Tuning an antibody against BolA

An exposed proline, on a loop just past a helix, marks this site on the cell division protein BolA from Erwiniaceae. Around it lie leucines, isoleucines and many lysines. The binder is an antibody Fv. Every structure and binding effect here comes from computation, with nothing measured.

Target: MKDSEIKKLLITSLPLEKVYVSSDSSNYFKIIAVGKIFSKLNYVQKQQLIYKQLAKYISNNTIHAISIKTYTPEEWSSNKEIGNF

Starting design: VH: EVKLVESGGGLVAPGGSLKLSCAASGFTFSDSFMSWVRQTPEKRLEWVAYILDIPGATYYPDTVKGRFTISRDNAKNTLYLQMSSLKSEDTAIYYCIRWEGDLRYWGQGTTLTVSS VL: DVLMTQTPLSLPVSLGDQASISCRSSQTLVLDEGFTKLEWYLQKPGQSPKLLIYRASNRASGVPDRFSGSGSGTDFTLKISRVEAEDLGVYYCFQTKVLPLTFGGGTKLEIK

Backbone model:
Amino acid sequence: MKDSEIKKLLITSLPLEKVYVSSDSSNYFKIIAVGKIFSKLNYVQKQQLIYKQLAKYISNNTIHAISIKTYTPEEWSSNKEIGNF
Amino acid sequence: EVKLVESGGGLVAPGGSLKLSCAASGFTFSDSFMSWVRQTPEKRLEWVAYILDIPGATYYPDTVKGRFTISRDNAKNTLYLQMSSLKSEDTAIYYCIRWEGDLRYWGQGTTLTVSS
Amino acid sequence: DVLMTQTPLSLPVSLGDQASISCRSSQTLVLDEGFTKLEWYLQKPGQSPKLLIYRASNRASGVPDRFSGSGSGTDFTLKISRVEAEDLGVYYCFQTKVLPLTFGGGTKLEIK
Repeated sequence: MKDSEIKKLLITSLPLEKVYVSSDSSNYFKIIAVGKIFSKLNYVQKQQLIYKQLAKYISNNTIHAISIKTYTPEEWSSNKEIGNF
Repeated sequence: EVKLVESGGGLVAPGGSLKLSCAASGFTFSDSFMSWVRQTPEKRLEWVAYILDIPGATYYPDTVKGRFTISRDNAKNTLYLQMSSLKSEDTAIYYCIRWEGDLRYWGQGTTLTVSS
Repeated sequence: DVLMTQTPLSLPVSLGDQASISCRSSQTLVLDEGFTKLEWYLQKPGQSPKLLIYRASNRASGVPDRFSGSGSGTDFTLKISRVEAEDLGVYYCFQTKVLPLTFGGGTKLEIK
């Protein structure tokens, strides 16, 4: 599964300001999502919200594993390390 | 076959309260993200509430924050909008909207009039 | 907040004319690779709004190919190649990138 396909699934499903997807050679994906939608969610709920959009592809082995980081726009603007993604 | 039917609109005095309902059918309601959008008499559209399928995940613009509460009853396939401290500028047709990927499904609307 | 500005406010046409409606956002609606969080709606008299275009340029199911959306960044255009009577009504752009979600002010397409 391509990085761009994962990005499309996330941005069509949620009001997100930024989405970054990267992968290595074995269908392990790193996902960063930025949006105000995360301001009302705890850590587990943030993971579940993103995971749910991809659950079909994880269950059928199209995606092997995902690593998810989420940020509000405020958190994103204050975190210098995000710019290296 | 997605069907959304709003109800509960009416005439309310300023400062009053009213609860709108949206009966949903033709899709798995408990998995859906839902919104309310209103249309003023001047024909302007304004998003007023958004709810995820996650408990407590509700969102509002500043114009209604603290006065409006979006909620859902998944057992009844019903979306609600509880409105309080109503003002004349809240007069509008209120639409229930289902979010499905790139697609948006709108109900027919129910009219709230806030008048002294 | 993202301000959405539509022009013109009213667009008088004759049937068969080409029509062009502009929408400008106060900040970019593009994420990347053509993923643009902009929608176009038509509201016919007495009806609720209906989705015409999603992600700036993709026609919703059942929308005739005389409708086309274009633009990127902050400037977007909806074109109707030959206006028919069923195309009359109010057109709205809507951004879905940033909360609060915001609509343009509308453009009324009407007969001269």

H: and L: mark the antibody's heavy and light chains, and target residues have no prefix. Numbering is sequential along each chain. Each trial mutates the parent sequence, the best design so far.

Problem: Trial 1 is H:D31->Y + H:D53->G. Both aspartates engage K52, H:D31 through a backbone hydrogen bond and H:D53 through a salt bridge. Does the variant bind more tightly than the parent sequence?

Solution: No, much less tightly, by prediction. No reliable bound structure emerges. Removing both negative charges near K52 may be responsible.

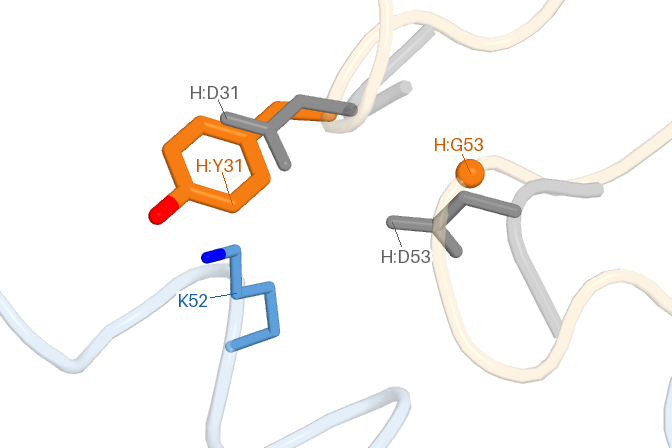
H:D31->Y + H:D53->G beside K52, with old side chains gray, new ones orange and target residues blue. In every panel, a dashed line is a polar contact in that particular model; the text goes by what most predictions agree on, which may be fewer bonds.

Problem: Trial 2 is H:I54->R + L:D32->L + L:F35->V. In CDR-H2, H:I54 rests against L41, Q45 and L49. In CDR-L1, L:D32 pairs with K7, and L:F35 covers K8 and I11. Is binding worse or better?

Solution: Far worse, as modelled. The arginine finds no lasting contact, H:L52 loses L49 and the K7 salt bridge disappears, though both light-chain replacements still touch the target. Arginine probably suits the greasy patch poorly.

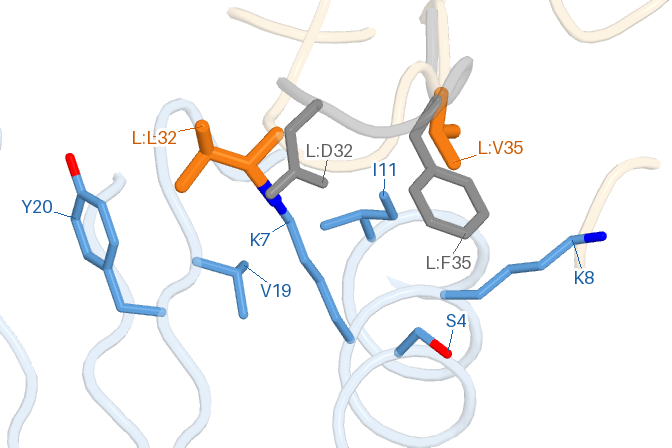
L:D32->L + L:F35->V near K7, K8 and I11.

Problem: Trial 3 is H:T58->V + H:G101->K. The originals only graze K40 and T12, respectively. Would binding suffer?

Solution: No, it is predicted to hold steady. The valine stays peripheral, and the lysine hydrogen-bonds to S13, perhaps gaining little over bonding to water. The parent sequence stays.

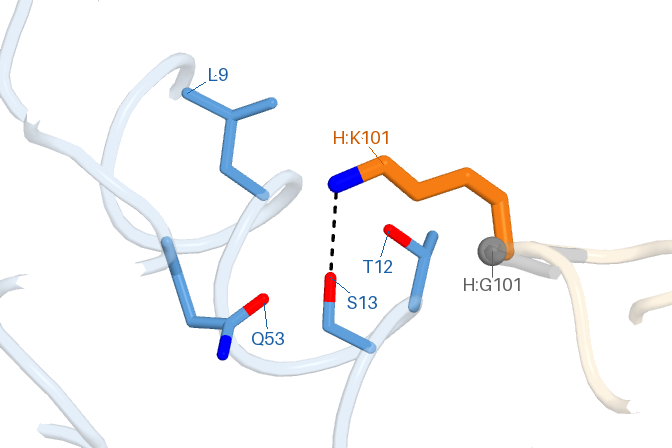
H:G101->K near T12 and S13.

Problem: Trial 4 is H:I54->S + L:L31->Y + L:T96->W. H:I54 covers L41, Q45 and L49, L:L31 touches I11 and E17, and L:T96 in CDR-L3 brushes P15. How well does this variant bind?

Solution: Probably better than before, the prediction says, and all three mutations carry forward. L:Y31 lies against K7, I11 and L16 and hydrogen-bonds to the L16 backbone, while L:W96 spans T12 through P15. H:S54 trades its packing for a backbone hydrogen bond to K52, and H:T58 gains one to K40. The aromatic contacts plausibly outweigh the losses.

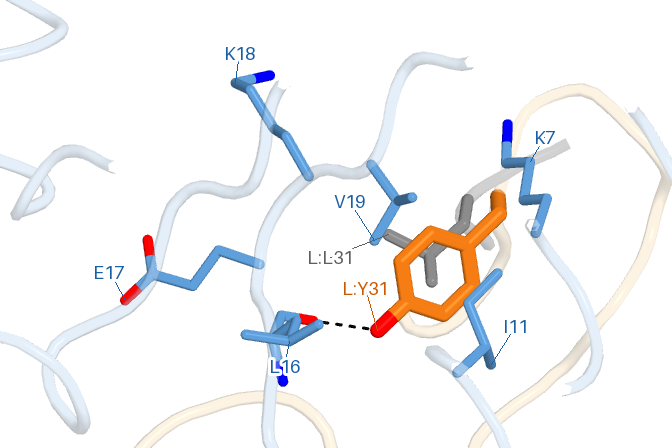
L:L31->Y near K7, I11 and L16.

Problem: Trial 5 is H:S54->I + L:D32->S. H:S54 has its backbone bond to K52, while L:D32 now only skims K7 and Y20. Would this be an upgrade?

Solution: Yes, a predicted upgrade, and the new parent sequence. The restored isoleucine covers L41, Q45 and L49 again, L:S32 hydrogen-bonds to K7, and H:Y50 reaches I37. Burying the leucines could explain the gain, but the serine may contribute.

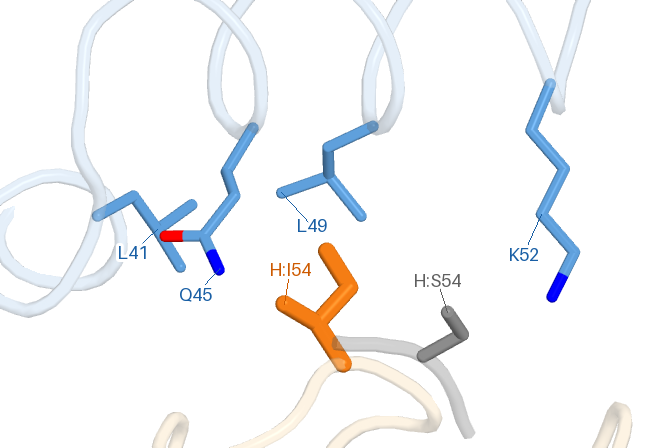
H:S54->I near L41, Q45 and L49.

Problem: Trial 6 is H:D102->E + L:Y31->D. H:D102 in CDR-H3 hardly reaches T12, whereas L:Y31 contacts K7, I11, L16 and K18. Does the variant bind more tightly?

Solution: No, computed binding is far weaker. The glutamate reaches T12, but L:D31 keeps only I11. The bond from L:S32 to K7 goes, as does a backbone bond between L:K97 and L16. Aspartate likely cannot replace the ring's broad surface, even among lysines.

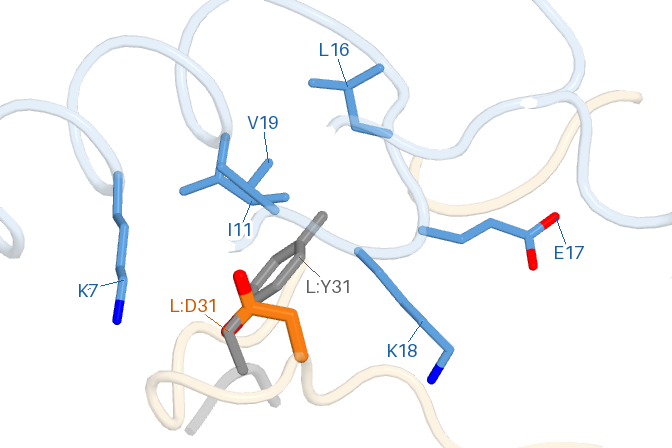
L:Y31->D near K7, I11, L16 and K18.

Problem: Trial 7 is H:D53->Y + L:F35->L + L:L101->M. H:D53 pairs with K52, L:F35 covers K8 and I11, and L:L101 grazes P15. Is binding worse or better?

Solution: Neither; the prediction is about unchanged, so the parent sequence stays. H:Y53 leans on L49 and K52, and H:D31 takes over the salt bridge. L:L35 keeps K8 and I11, and L:M101 meets P15. These gains may offset lost contacts with I37 and L16.

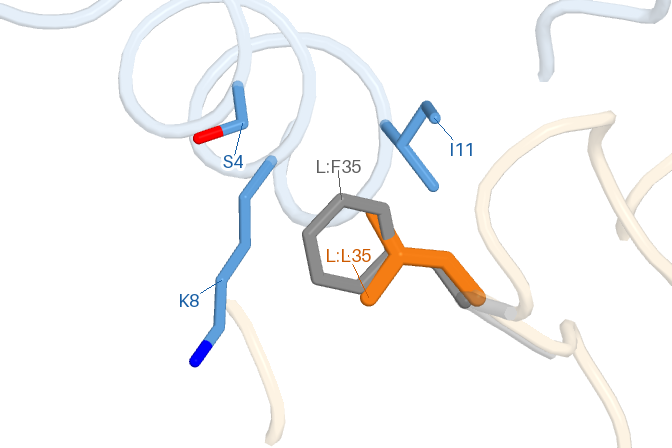
L:F35->L near S4, K8 and I11.

Problem: Trial 8 is L:L99->I + L:P100->R. L:L99 sits against P15, K36 and I37, with a backbone hydrogen bond to K36, which L:P100 just brushes. Would binding suffer?

Solution: Yes, predicted binding falls. The isoleucine keeps the packing but loses the hydrogen bond, the arginine finds no stable partner, and L:K97 lets go of L16. Losing proline's rigidity may loosen CDR-L3.

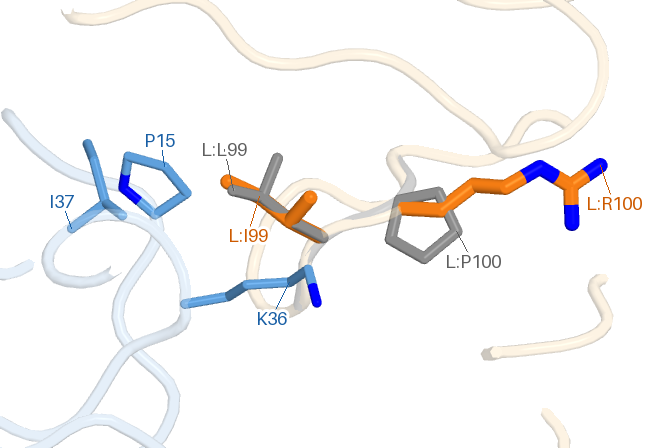
L:L99->I + L:P100->R near P15, K36 and I37.

Problem: Trial 9 is H:D102->N + L:Y31->W. H:D102 skims T12, while L:Y31 lies across K7, I11, L16 and K18 and bonds to the L16 backbone. How well does this variant bind?

Solution: Probably much less well, going by the model. The asparagine stays marginal. Tryptophan adds E17 and V19 but lacks the L16 hydrogen bond, and L:K97 loses L16 and E17. A precise fit seems to matter more here than extra surface.

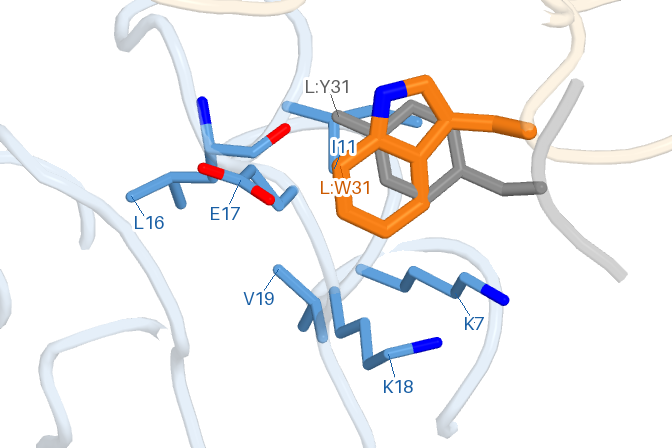
L:Y31->W near K7, I11 and L16 through V19.

Problem: Trial 10 is H:D53->S + L:W96->Y. H:D53 forms the K52 salt bridge, and L:W96 spans T12 through P15. Would this be an upgrade?

Solution: No, a large predicted downgrade, without a dependable bound structure to explain it. Serine offers neither aspartate's charge nor the bulk of trial 7's tyrosine, but either mutation could be responsible.

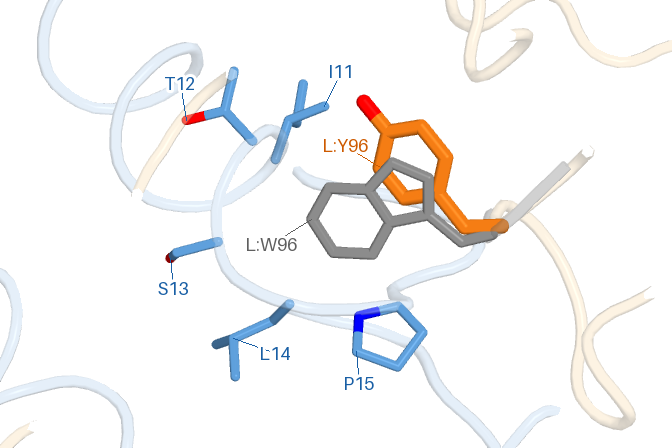
L:W96->Y beside T12 through P15.

Problem: Trial 11 is L:W96->T + L:L101->F. The tryptophan covers T12 through P15, and the leucine scarcely reaches P15. Does the variant bind more tightly?

Solution: Yes, more tightly in the model, and it becomes the parent sequence. L:T96 only grazes P15, while L:F101 settles against it. Aromatic rings often pair well with proline, and this one may be better placed than the tryptophan, even though H:Y50 loses I37 and L:K37 loses L14.

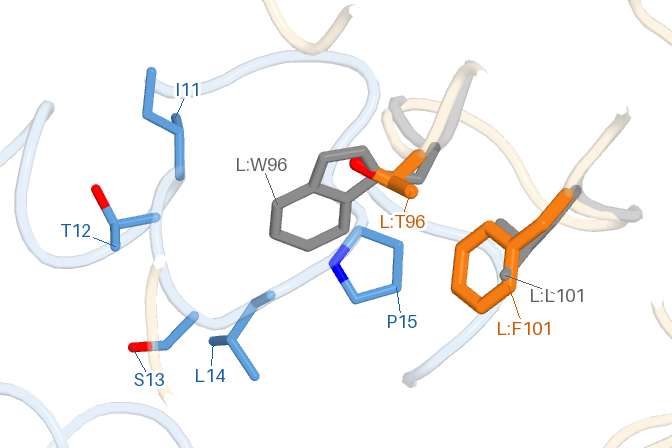
L:W96->T + L:L101->F beside I11 through P15.

Problem: Trial 12 is L:K97->F + L:L99->F. L:K97 bonds backbone to backbone with L16 and lies against E17, while L:L99 touches P15, K36 and I37. Is binding worse or better?

Solution: Much worse, by prediction. L:F99 keeps the same partners, but L:F97 makes only glancing contact and loses the backbone bond. Two more rings may distort the loop, and phenylalanine cannot complement E17's charge.

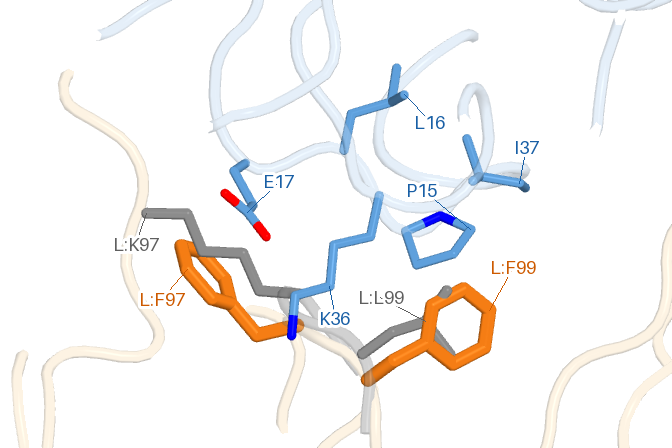
L:K97->F + L:L99->F near P15, L16, E17, K36 and I37.

Problem: Trial 13 is L:Y31->I + L:F101->L. The tyrosine contacts K7, I11 and the L16 side chain and backbone, and the phenylalanine rests on P15. Would binding suffer?

Solution: Yes, modelled binding suffers badly. L:I31 touches I11, E17 and K18, L:L101 hardly meets P15, and both hydrogen bonds to L16 vanish. New L:S32 contacts with V19 and Y20 apparently cannot compensate.

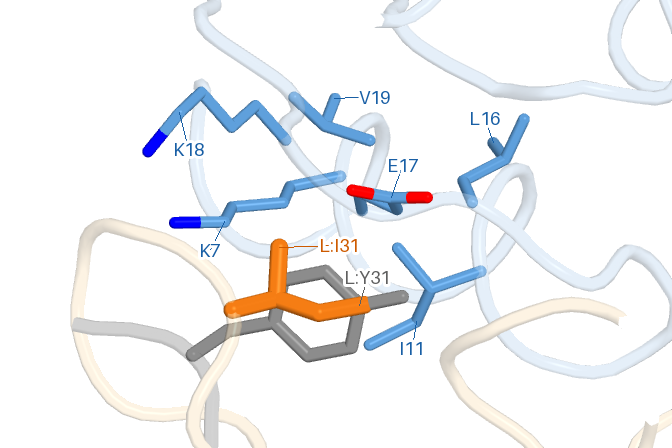
L:Y31->I near K7, I11 and L16 through K18.

Problem: Trial 14 is H:T58->E + L:K97->F + L:V98->H. H:T58 has a backbone bond to K40, L:K97 holds L16 and E17, and L:V98 also touches E17. How well does this variant bind?

Solution: Probably far less well, as computed. The K40 bond survives and L:F97 touches E17, but the L16 bond is lost and the histidine has no steady contact. CDR-H2 gains backbone bonds while losing packing on I37 and L41, likely a poor trade.

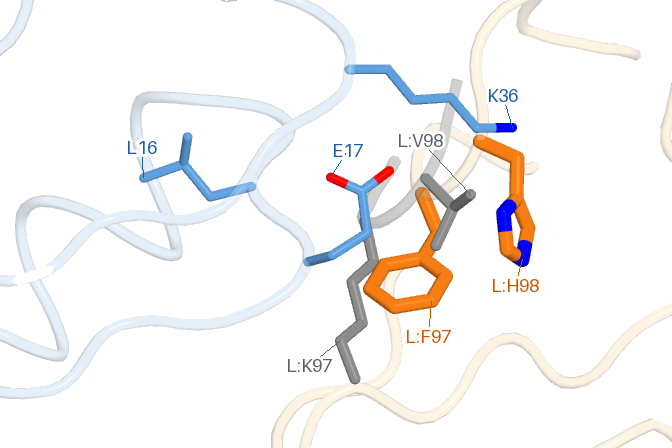
L:K97->F + L:V98->H near L16, E17 and K36.

Problem: Trial 15 is H:G56->L + H:Y59->M + H:D102->L. H:Y59 lies against I37 and K40 and hydrogen-bonds to the I37 backbone. H:G56 and H:D102 just brush K40 and T12, respectively. Would this be an upgrade?

Solution: No, a steep predicted downgrade. Both leucines stay peripheral, methionine keeps only the I37 packing, and H:I54 loses L41. The missing hydroxyl may matter, as may glycine's lost flexibility.

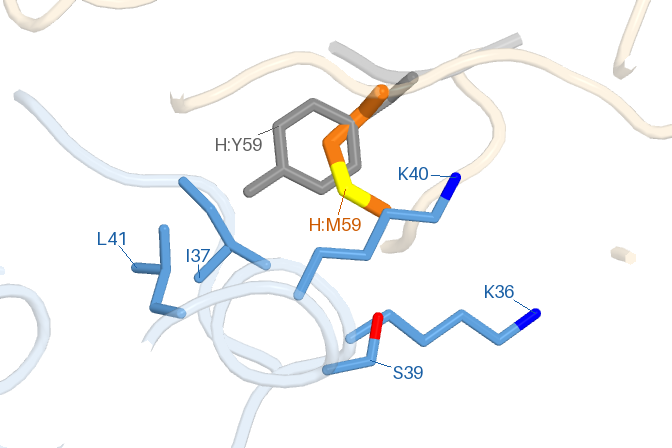
H:Y59->M near I37 and K40.

Problem: Trial 16 is H:T58->Q + H:Y59->I + L:K97->Y. The originals hydrogen-bond to K40, I37 and L16, respectively. Does the variant bind more tightly?

Solution: No, far less tightly in the prediction, which finds no trustworthy bound structure. Disturbing both chains' contacts at once may be too much, though no single mutation can be blamed.

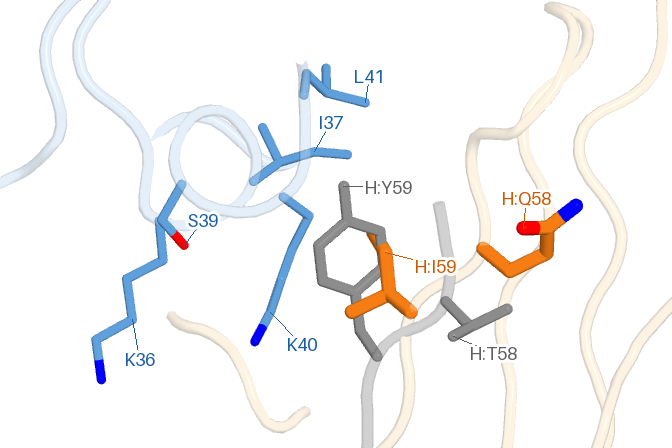
H:T58->Q + H:Y59->I near I37 and K40.

Problem: Trial 17 is L:S32->L + L:F35->N + L:K37->R. L:S32 hydrogen-bonds to K7, and L:F35 covers S4, K7, K8 and I11. L:K37 lies against I11 and bonds to its backbone. Is binding worse or better?

Solution: Far worse, as predicted. Leucine touches K7 and I11 without the hydrogen bond, asparagine keeps only I11, and arginine retains its bond but loses the packing. L:Y31 also loses K7. This helix face probably prefers a nonpolar residue at L:35.

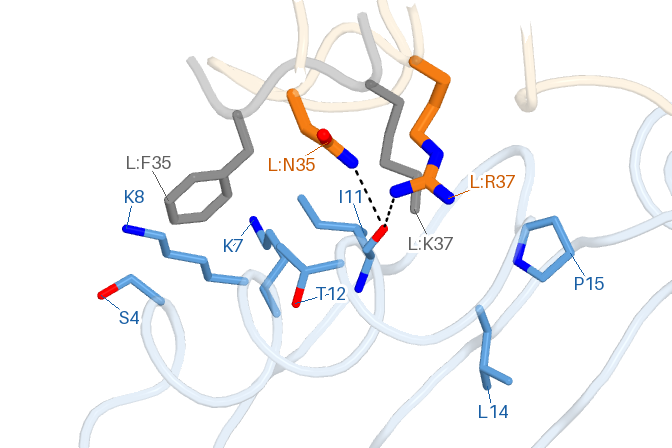
L:F35->N + L:K37->R near S4, K7, K8 and I11.

The overall best comes from trial 11. It differs from the start by L:L31->Y + L:D32->S + L:L101->F and is predicted to bind far better, with a confidently modelled interface.

Final design: VH: EVKLVESGGGLVAPGGSLKLSCAASGFTFSDSFMSWVRQTPEKRLEWVAYILDIPGATYYPDTVKGRFTISRDNAKNTLYLQMSSLKSEDTAIYYCIRWEGDLRYWGQGTTLTVSS VL: DVLMTQTPLSLPVSLGDQASISCRSSQTLVYSEGFTKLEWYLQKPGQSPKLLIYRASNRASGVPDRFSGSGSGTDFTLKISRVEAEDLGVYYCFQTKVLPFTFGGGTKLEIK

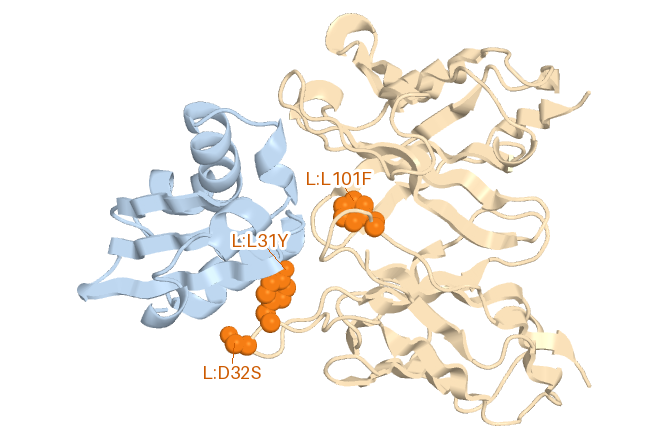
The final complex, with the target pale blue, the binder pale orange and side chains that differ from the start as orange spheres.

What does BolA want? Since mutations always come in groups, each preference is an inference. On the light chain, the predictions favor tyrosine at L:31, covering I11 and bonding to the L16 backbone, and a small polar residue at L:32 for K7. They favor phenylalanine or leucine at L:35 against the helix, and phenylalanine at L:101 against P15. L:K37 holds I11, L:K97 and L:V98 hold the L16 and E17 edge, and L:L99 bridges P15 and I37.

On the heavy chain, the predictions favor nonpolar H:L52 and H:I54 over I37, L41 and L49, tyrosine at H:59 for I37 and K40, and an aspartate paired with K52.

They disfavor replacing L:Y31, putting aromatics at L:97, shrinking H:53 and adding arginine at H:54 or L:100. Above all, they argue against trading well-placed backbone hydrogen bonds for extra bulk.